# Exploring a minibinder for thioredoxin domain-containing protein 17

The target is thioredoxin domain-containing protein 17 from Lygus hesperus.

Target sequence: MEEVYTYTSGEDDKNIDAYMKQLQQKVGSKRLYLLAFAAEDAHTKEPWCPDCAQLEPTMESVLRENEEIAQSVVCVVAPLKREVYRRPDHPYRVHKDLQLYSIPTLYRYRVESGGFDEERIVFDGSNQRDDIVSYLQK

Starting binder sequence: VKSREERLRELLRRLREAVRRGEVAIYYFYAFMVASFISAMRNPGFSLAELNALLREAERRRRAQ

Structure prediction before any mutation:
């Protein structure tokens, strides 16, 4: 039976290693990444994560226009609401590998190493397209 | 600033187009964004069950290629 690939905040973020391990089994040899990203929020008039909004078209461009990436990468978009992001005990902040301190942040998952790489991309609103391409090829 | 409903329609349009074109990384990217969006809305008009059905069909098409 083919499983659904949806990410459920509040459940999967508490067990992100198990989620990514299961997802790796379903996607086979594809490279898995985790993007910690702002959840959509219609209750505010201002963007809660402007760097996330700036990143989205760059991610689309990279994931569409690089043929090897387009066919080999799966990027999980893990949504964080503003109030959840602020919690110092959020599972990603206390996670030994992730140690989240900013969003958006892009991580590489490797099941053979048992978790996430220490190297990550922390987005700061600058043009980081080439860095993203290089990182998604690792 | 787009309304919530307009934004979801845009994400779904991009998702469906990526599935039609077999653009694997893109359809996962937008599927996760749609899932996030549905989870944040009271009355999204598109369910997680429908999203899951779309992804299953996309993966079936990919494997047939």
């Amino acid at each position: 039976m083919e499983e659904v690939y949806t990410y459920t905040s509040g459940e999967d973020d508490k067990n992100i290693d198990a989620y990514m391990k299961q997802l790796q089994q379903k996607v086979g040899s594809k490279r898995l990444y985790l993007l910690a990203f702002a959840a959509e929020d219609a209750h505010t008039k201002e963007p809660w994560c402007p760097d996330c909004a700036q990143l989205e078209p760059t991610m689309e461009s990279v994931l569409r226009e690089n043929e090897e990436i387009a066919q080999s990468v799966v990027c999980v978009v893990a949504p964080l609401k503003r109030e959840v992001y602020r919690r110092p005990d959020h599972p990603y902040r206390v996670h030994k590998d992730l140690q989240l301190y900013s969003i958006p942040t892009l991580y590489r998952y490797r099941v053979e190493s048992g978790g996430f790489d220490e190297e990550r991309i922390v987005f700061d609103g600058s043009n980081q397209r080439d860095d993203i391409v290089s990182y998604l090829q690792k | 600033v787009k309304s919530r409903e307009e934004r979801l329609r845009e994400l779904l349009r991009r998702l469906r187009e990526a599935v039609r074109r077999g653009e694997v990384a893109i359809y996962y990217f937008y599927a996760f964004m749609v899932a996030s969006f549905i989870s944040a809305m009271r009355n999204p008009g598109f369910s997680l069950a429908e999203l899951n059905a779309l992804l299953r069909e996309a993966e079936r098409r990919r494997r047939a290629q």

All structures and binding effects described here are computed, not measured.

## Mutant 1: G22Y, A25F

In the binder, loop residue G22 grazes target Q71, while A25 in helix 2 rests on target L63 and A70, sharing a backbone hydrogen bond with A70. How do G to Y at position 22 and A to F at position 25 change binding?

Prediction: They erode it severely, and no reliable pose emerges. Aromatic rings may be too bulky where the backbones come so close. The starting design remains the incumbent, the best so far.

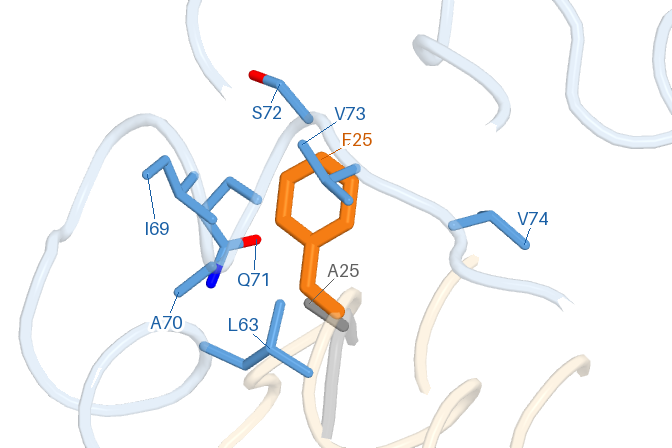
A25F overlaid on the incumbent's pose, with the old side chain gray, the new one orange and target residues, including L63 and A70, blue. The close-ups each come from a single predicted structure, whose polar contacts are dashed; only those that persist from model to model count as bonds in the text.

## Mutant 2: F29I, A40G

In helix 2, binder F29 nestles among target E56, M59, L63 and V77, and binder A40 meets target E40. Do F to I at position 29 and A to G at position 40 make a better binder?

Prediction: No, a far worse one, with no dependable placement. Isoleucine may underfill this largely hydrophobic pocket, and glycine may loosen the helix.

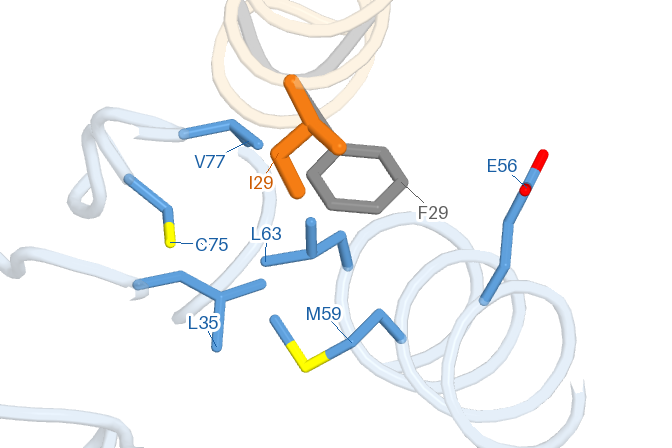
F29I overlaid on the incumbent's pose, among target M59, L63 and V77.

## Mutant 3: R4Q, F29A

Binder R4 in helix 1 lies against target E40 and A42, while F29 occupies its pocket. Would R to Q at position 4 and F to A at position 29 hurt the binder's grip?

Prediction: Yes, badly. The pose becomes uncertain, plausibly because alanine leaves the pocket empty, though glutamine also removes a positive charge beside a target acid.

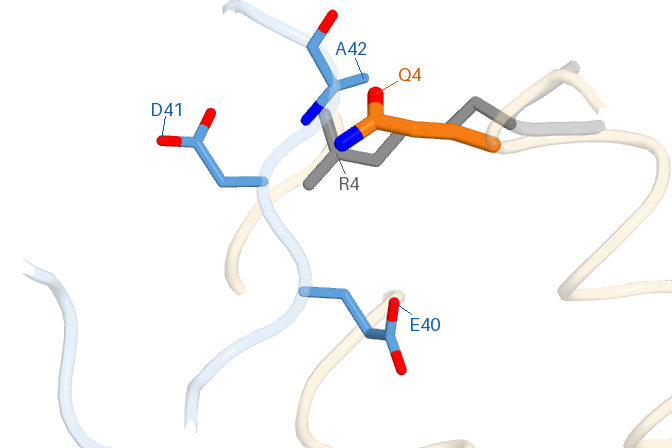
R4Q overlaid on the incumbent's pose, near target E40, D41 and A42.

## Mutant 4: E23L, F29K

Binder loop residue E23 forms a salt bridge with target R64, and F29 touches target M59, L63 and V77. What do E to L at position 23 and F to K at position 29 do to binding?

Prediction: They weaken it greatly, leaving no trustworthy complex. Leucine cannot form the bridge, and burying lysine's charge is probably costly.

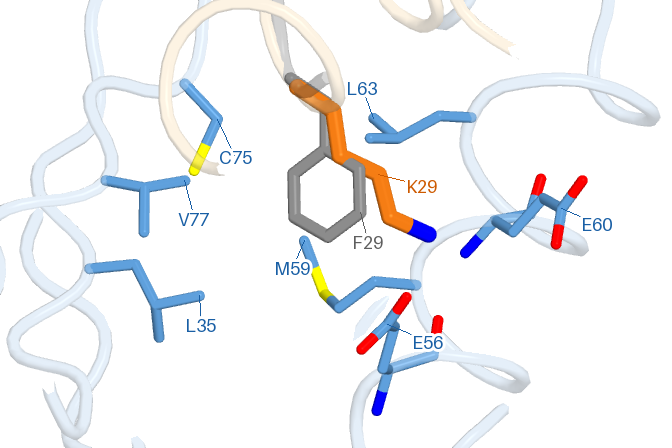
F29K overlaid on the incumbent's pose, among target E56, M59, L63 and V77.

## Mutant 5: L11N, I26Y

Binder L11 in helix 1 brushes target E56, and I26 in helix 2 leans on target E60 and L63. Do L to N at position 11 and I to Y at position 26 improve the binder?

Prediction: No, it becomes much worse and finds no convincing pose. Tyrosine may crowd the target helix, while asparagine may destabilize the binder's fold.

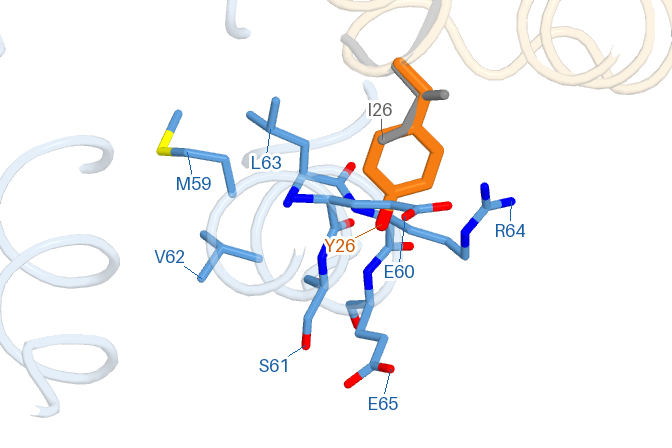
I26Y overlaid on the incumbent's pose, beside target E60, L63 and R64.

## Mutant 6: R4K, F29L, N52W

Binder R4 meets target E40 and A42, F29 fills its pocket, and N52 in helix 3 skims target V4 and T6. Would R to K at position 4, F to L at position 29 and N to W at position 52 weaken binding?

Prediction: Yes, sharply, and the binder cannot be placed reliably. Every mutant replacing F29 fares very poorly, suggesting that its ring matters, although none changes it alone.

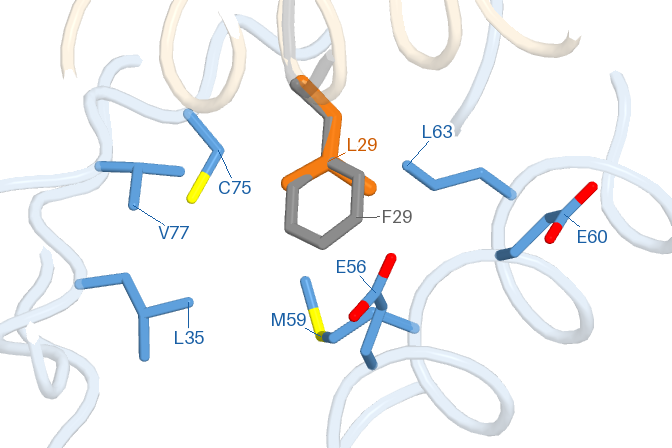
F29L among target M59, L63 and V77.

## Mutant 7: E23V, F37K, L48A

Binder E23 pairs with target R64, F37 in helix 2 covers target E40, and L48 in helix 3 just reaches target T6. How do E to V at position 23, F to K at position 37 and L to A at position 48 affect binding?

Prediction: They erode it heavily, so the starting design stays. V23 touches target A70, K37 forms a salt bridge with target E40, and A48 makes no lasting contact. The new bridge apparently cannot repay the lost bridge and hydrophobic bulk.

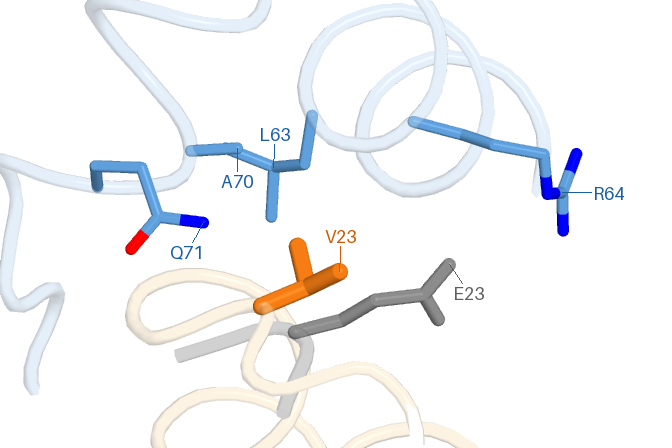
E23V near target R64 and A70.

## Mutant 8: R14K, L51M, N52H

Binder R14 in helix 1 forms a salt bridge with target E60. In helix 3, L51 rests on target T6, and N52 grazes target V4 and T6. Do R to K at position 14, L to M at position 51 and N to H at position 52 make a better binder?

Prediction: Yes, and this mutant becomes the incumbent. K14 keeps the bridge, while M51 and H52 settle against target Y5. Elsewhere, binder Y30 gains contact with target E56, V24 leaves target K30, and A25 loses its backbone hydrogen bond. Better packing around Y5 may explain the gain, but no single substitution can be credited.

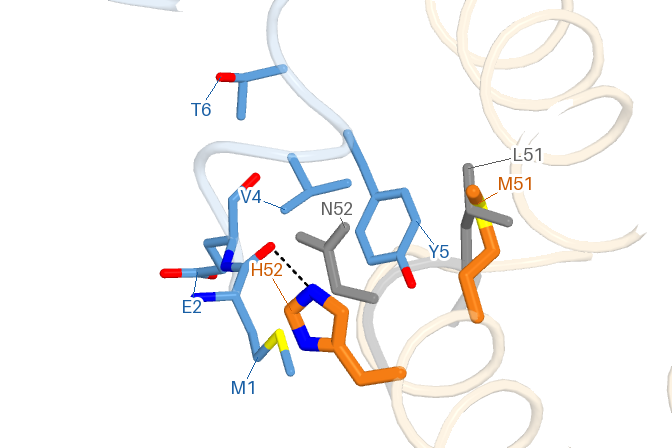
N52H and L51M near target V4, Y5 and T6.

## Mutant 9: K2M, M51A

Binder K2, in the opening loop, brushes target K45, and M51 lies against target Y5. Would K to M at position 2 and M to A at position 51 loosen the grip?

Prediction: Yes, binding would weaken. Neither new residue holds a target contact, and the pose shifts: binder R4 hydrogen-bonds to the backbone of target A42, V24 meets target K30 and Q71, and Y30 leaves target E56. Alanine is probably too short to reach Y5.

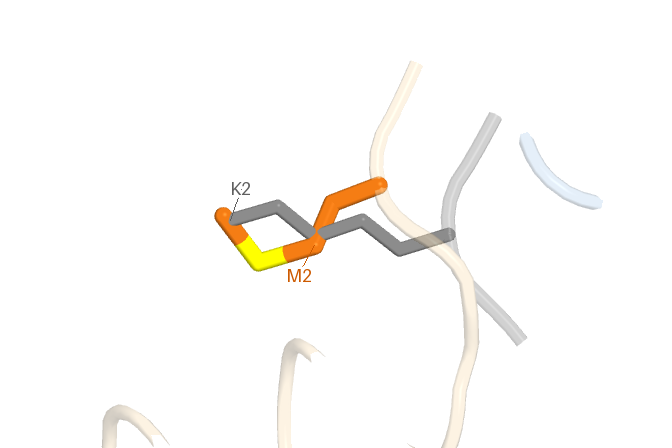
K2M, with no target residue near enough to draw.

## Mutant 10: R4E, E23D

In the incumbent, R4 has no persistent target contact, while E23 pairs with target R64. How do R to E at position 4 and E to D at position 23 change binding?

Prediction: They erode it. E4 touches target A42, but D23 loses hold of R64. Aspartate's shorter reach may be responsible, as may repulsion between binder E4 and target E40.

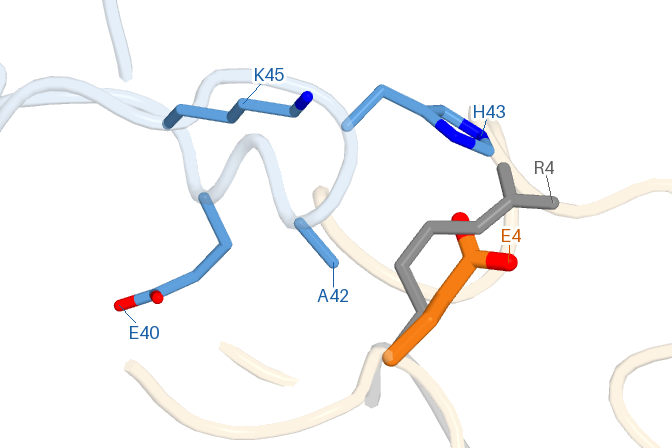
R4E near target E40, A42 and K45.

## Mutant 11: E23D, H52N

Binder E23 both lies against and pairs with target R64, and H52 touches target Y5. Do E to D at position 23 and H to N at position 52 give a better binder?

Prediction: No, a worse one. D23 keeps the salt bridge this time but loses the packing, and N52 still meets Y5. Both mutants carrying D23 decline, hinting that the longer glutamate fits better.

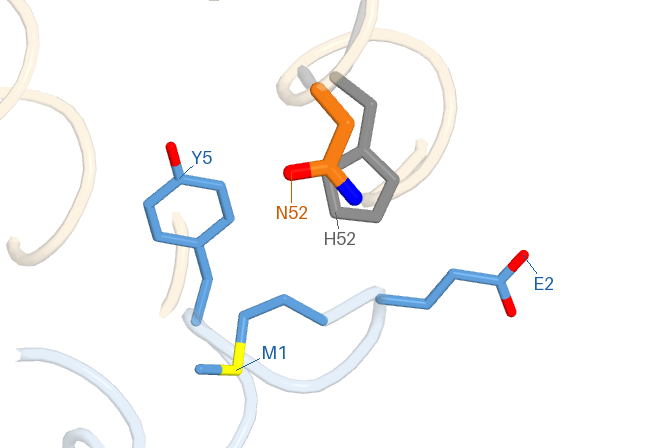
H52N near target M1, E2 and Y5.

## Mutant 12: I26V, L48Y

Binder I26 presses on target E60, L63 and R64, while L48 only skims target Y5 and T6. Would I to V at position 26 and L to Y at position 48 hurt the grip?

Prediction: No, they would improve it, and both join the incumbent. V26 retains target L63 and R64, and Y48 rests against target Y5. The added aromatic contact may help, as may an easier fit for the smaller valine.

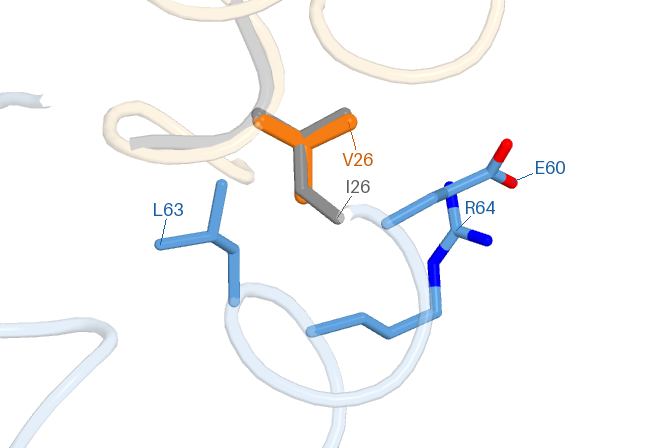
I26V beside target E60, L63 and R64.

## Mutant 13: A31E, Y48M

Binder A31 in helix 2 and Y48 both touch target Y5. What do A to E at position 31 and Y to M at position 48 do to binding?

Prediction: They reduce it greatly. E31 hardly reaches Y5, and M48 meets target T6 instead. Binder Y27 and M51 also lose Y5, including Y27's hydrogen bond, although R4 gains target A42. Adding a charge and removing a ring probably disrupts the cluster around Y5.

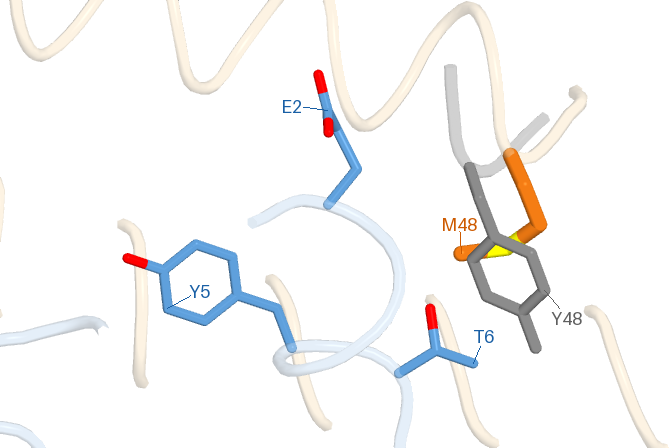
Y48M near target E2, Y5 and T6.

## Mutant 14: R7E, H52R

Binder R7 in helix 1 touches target E40 and forms a salt bridge with target E56, while H52 now rests on target M1. Do R to E at position 7 and H to R at position 52 improve the binder?

Prediction: No, it becomes far worse, with no credible pose. Reversing the charge at position 7 likely turns attraction into repulsion. The part played by R52 is unclear.

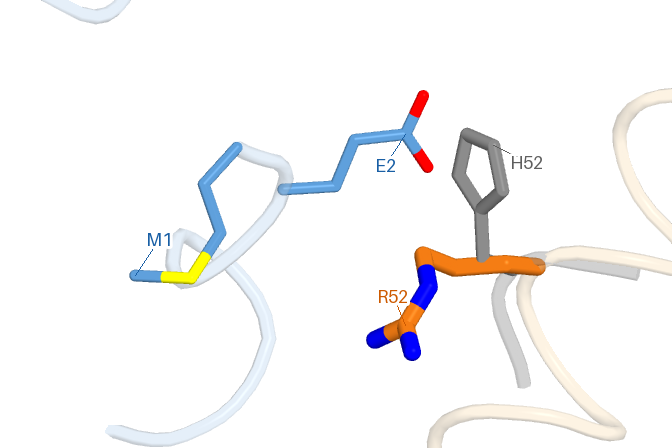
H52R near target M1 and E2.

## Mutant 15: R7E, K14R, Y30A

Binder R7 and K14 pair with target E56 and E60 respectively. Y30 in helix 2 touches both acids and hydrogen-bonds to E60. Would R to E at position 7, K to R at position 14 and Y to A at position 30 weaken binding?

Prediction: Yes, severely, leaving the pose unresolved. Arginine at position 14 bridges to E60 in the starting design, so the charge reversal and lost tyrosine are likelier causes.

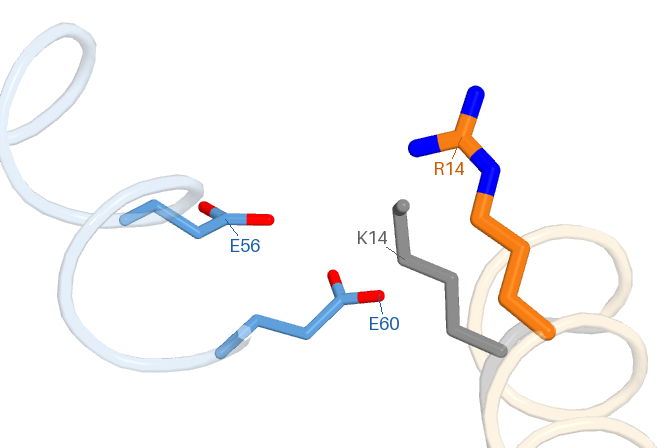
K14R overlaid on the incumbent's pose, near target E56 and E60.

## Mutant 16: K14R, Y27M, F32K

Binder K14 pairs with target E60. In helix 2, Y27 hydrogen-bonds to target Y5, and F32 lies against target Y5 and strand residues C75, V76 and V77. How do K to R at position 14, Y to M at position 27 and F to K at position 32 change binding?

Prediction: They erode it drastically, and no reliable complex results. Lysine probably suits this nonpolar patch poorly, and methionine lacks tyrosine's hydrogen-bonding hydroxyl.

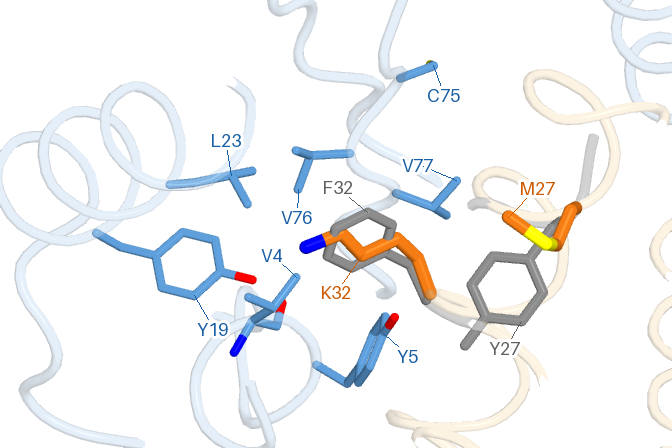
F32K and Y27M overlaid on the incumbent's pose, near target Y5, C75, V76 and V77.

## The resulting design

The best design is mutant 12, which carries R14K, I26V, L48Y, L51M and N52H. It is predicted to bind far better than the starting design, and its interface is modelled with confidence.

Final binder sequence: VKSREERLRELLRKLREAVRRGEVAVYYFYAFMVASFISAMRNPGFSYAEMHALLREAERRRRAQ

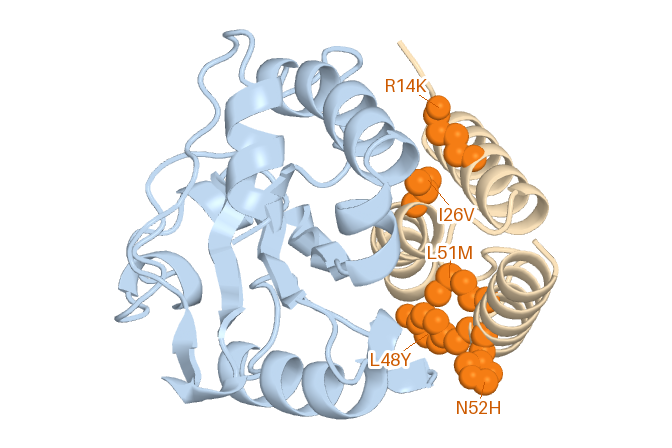
The final complex, with the target pale blue, the binder pale orange and side chains that differ from the start as orange spheres.

## What does this target want from a binder?

The predictions favor a hydrophobic center on binder helix 2: aromatic F29 against target M59, L63 and V77, aromatic F32 along the target strand, and M33 against target F37. Compact A25 and V26 fit beside target L63.

They also favor surrounding target Y5 with binder aromatics Y27, Y28 and Y48, a long nonpolar M51 and a small A31. Charges do best when complementary: positive at binder positions 7 and 14 for target E56 and E60, supported by Y30's hydrogen bond, and glutamate at position 23 for target R64.

Because substitutions always come in groups here, preferences at single positions are inferences. Even so, the predictions argue against replacing binder F29, putting large rings at positions 25 or 26, placing charges at 31 or 32, shortening E23 or M51, and making position 7 acidic.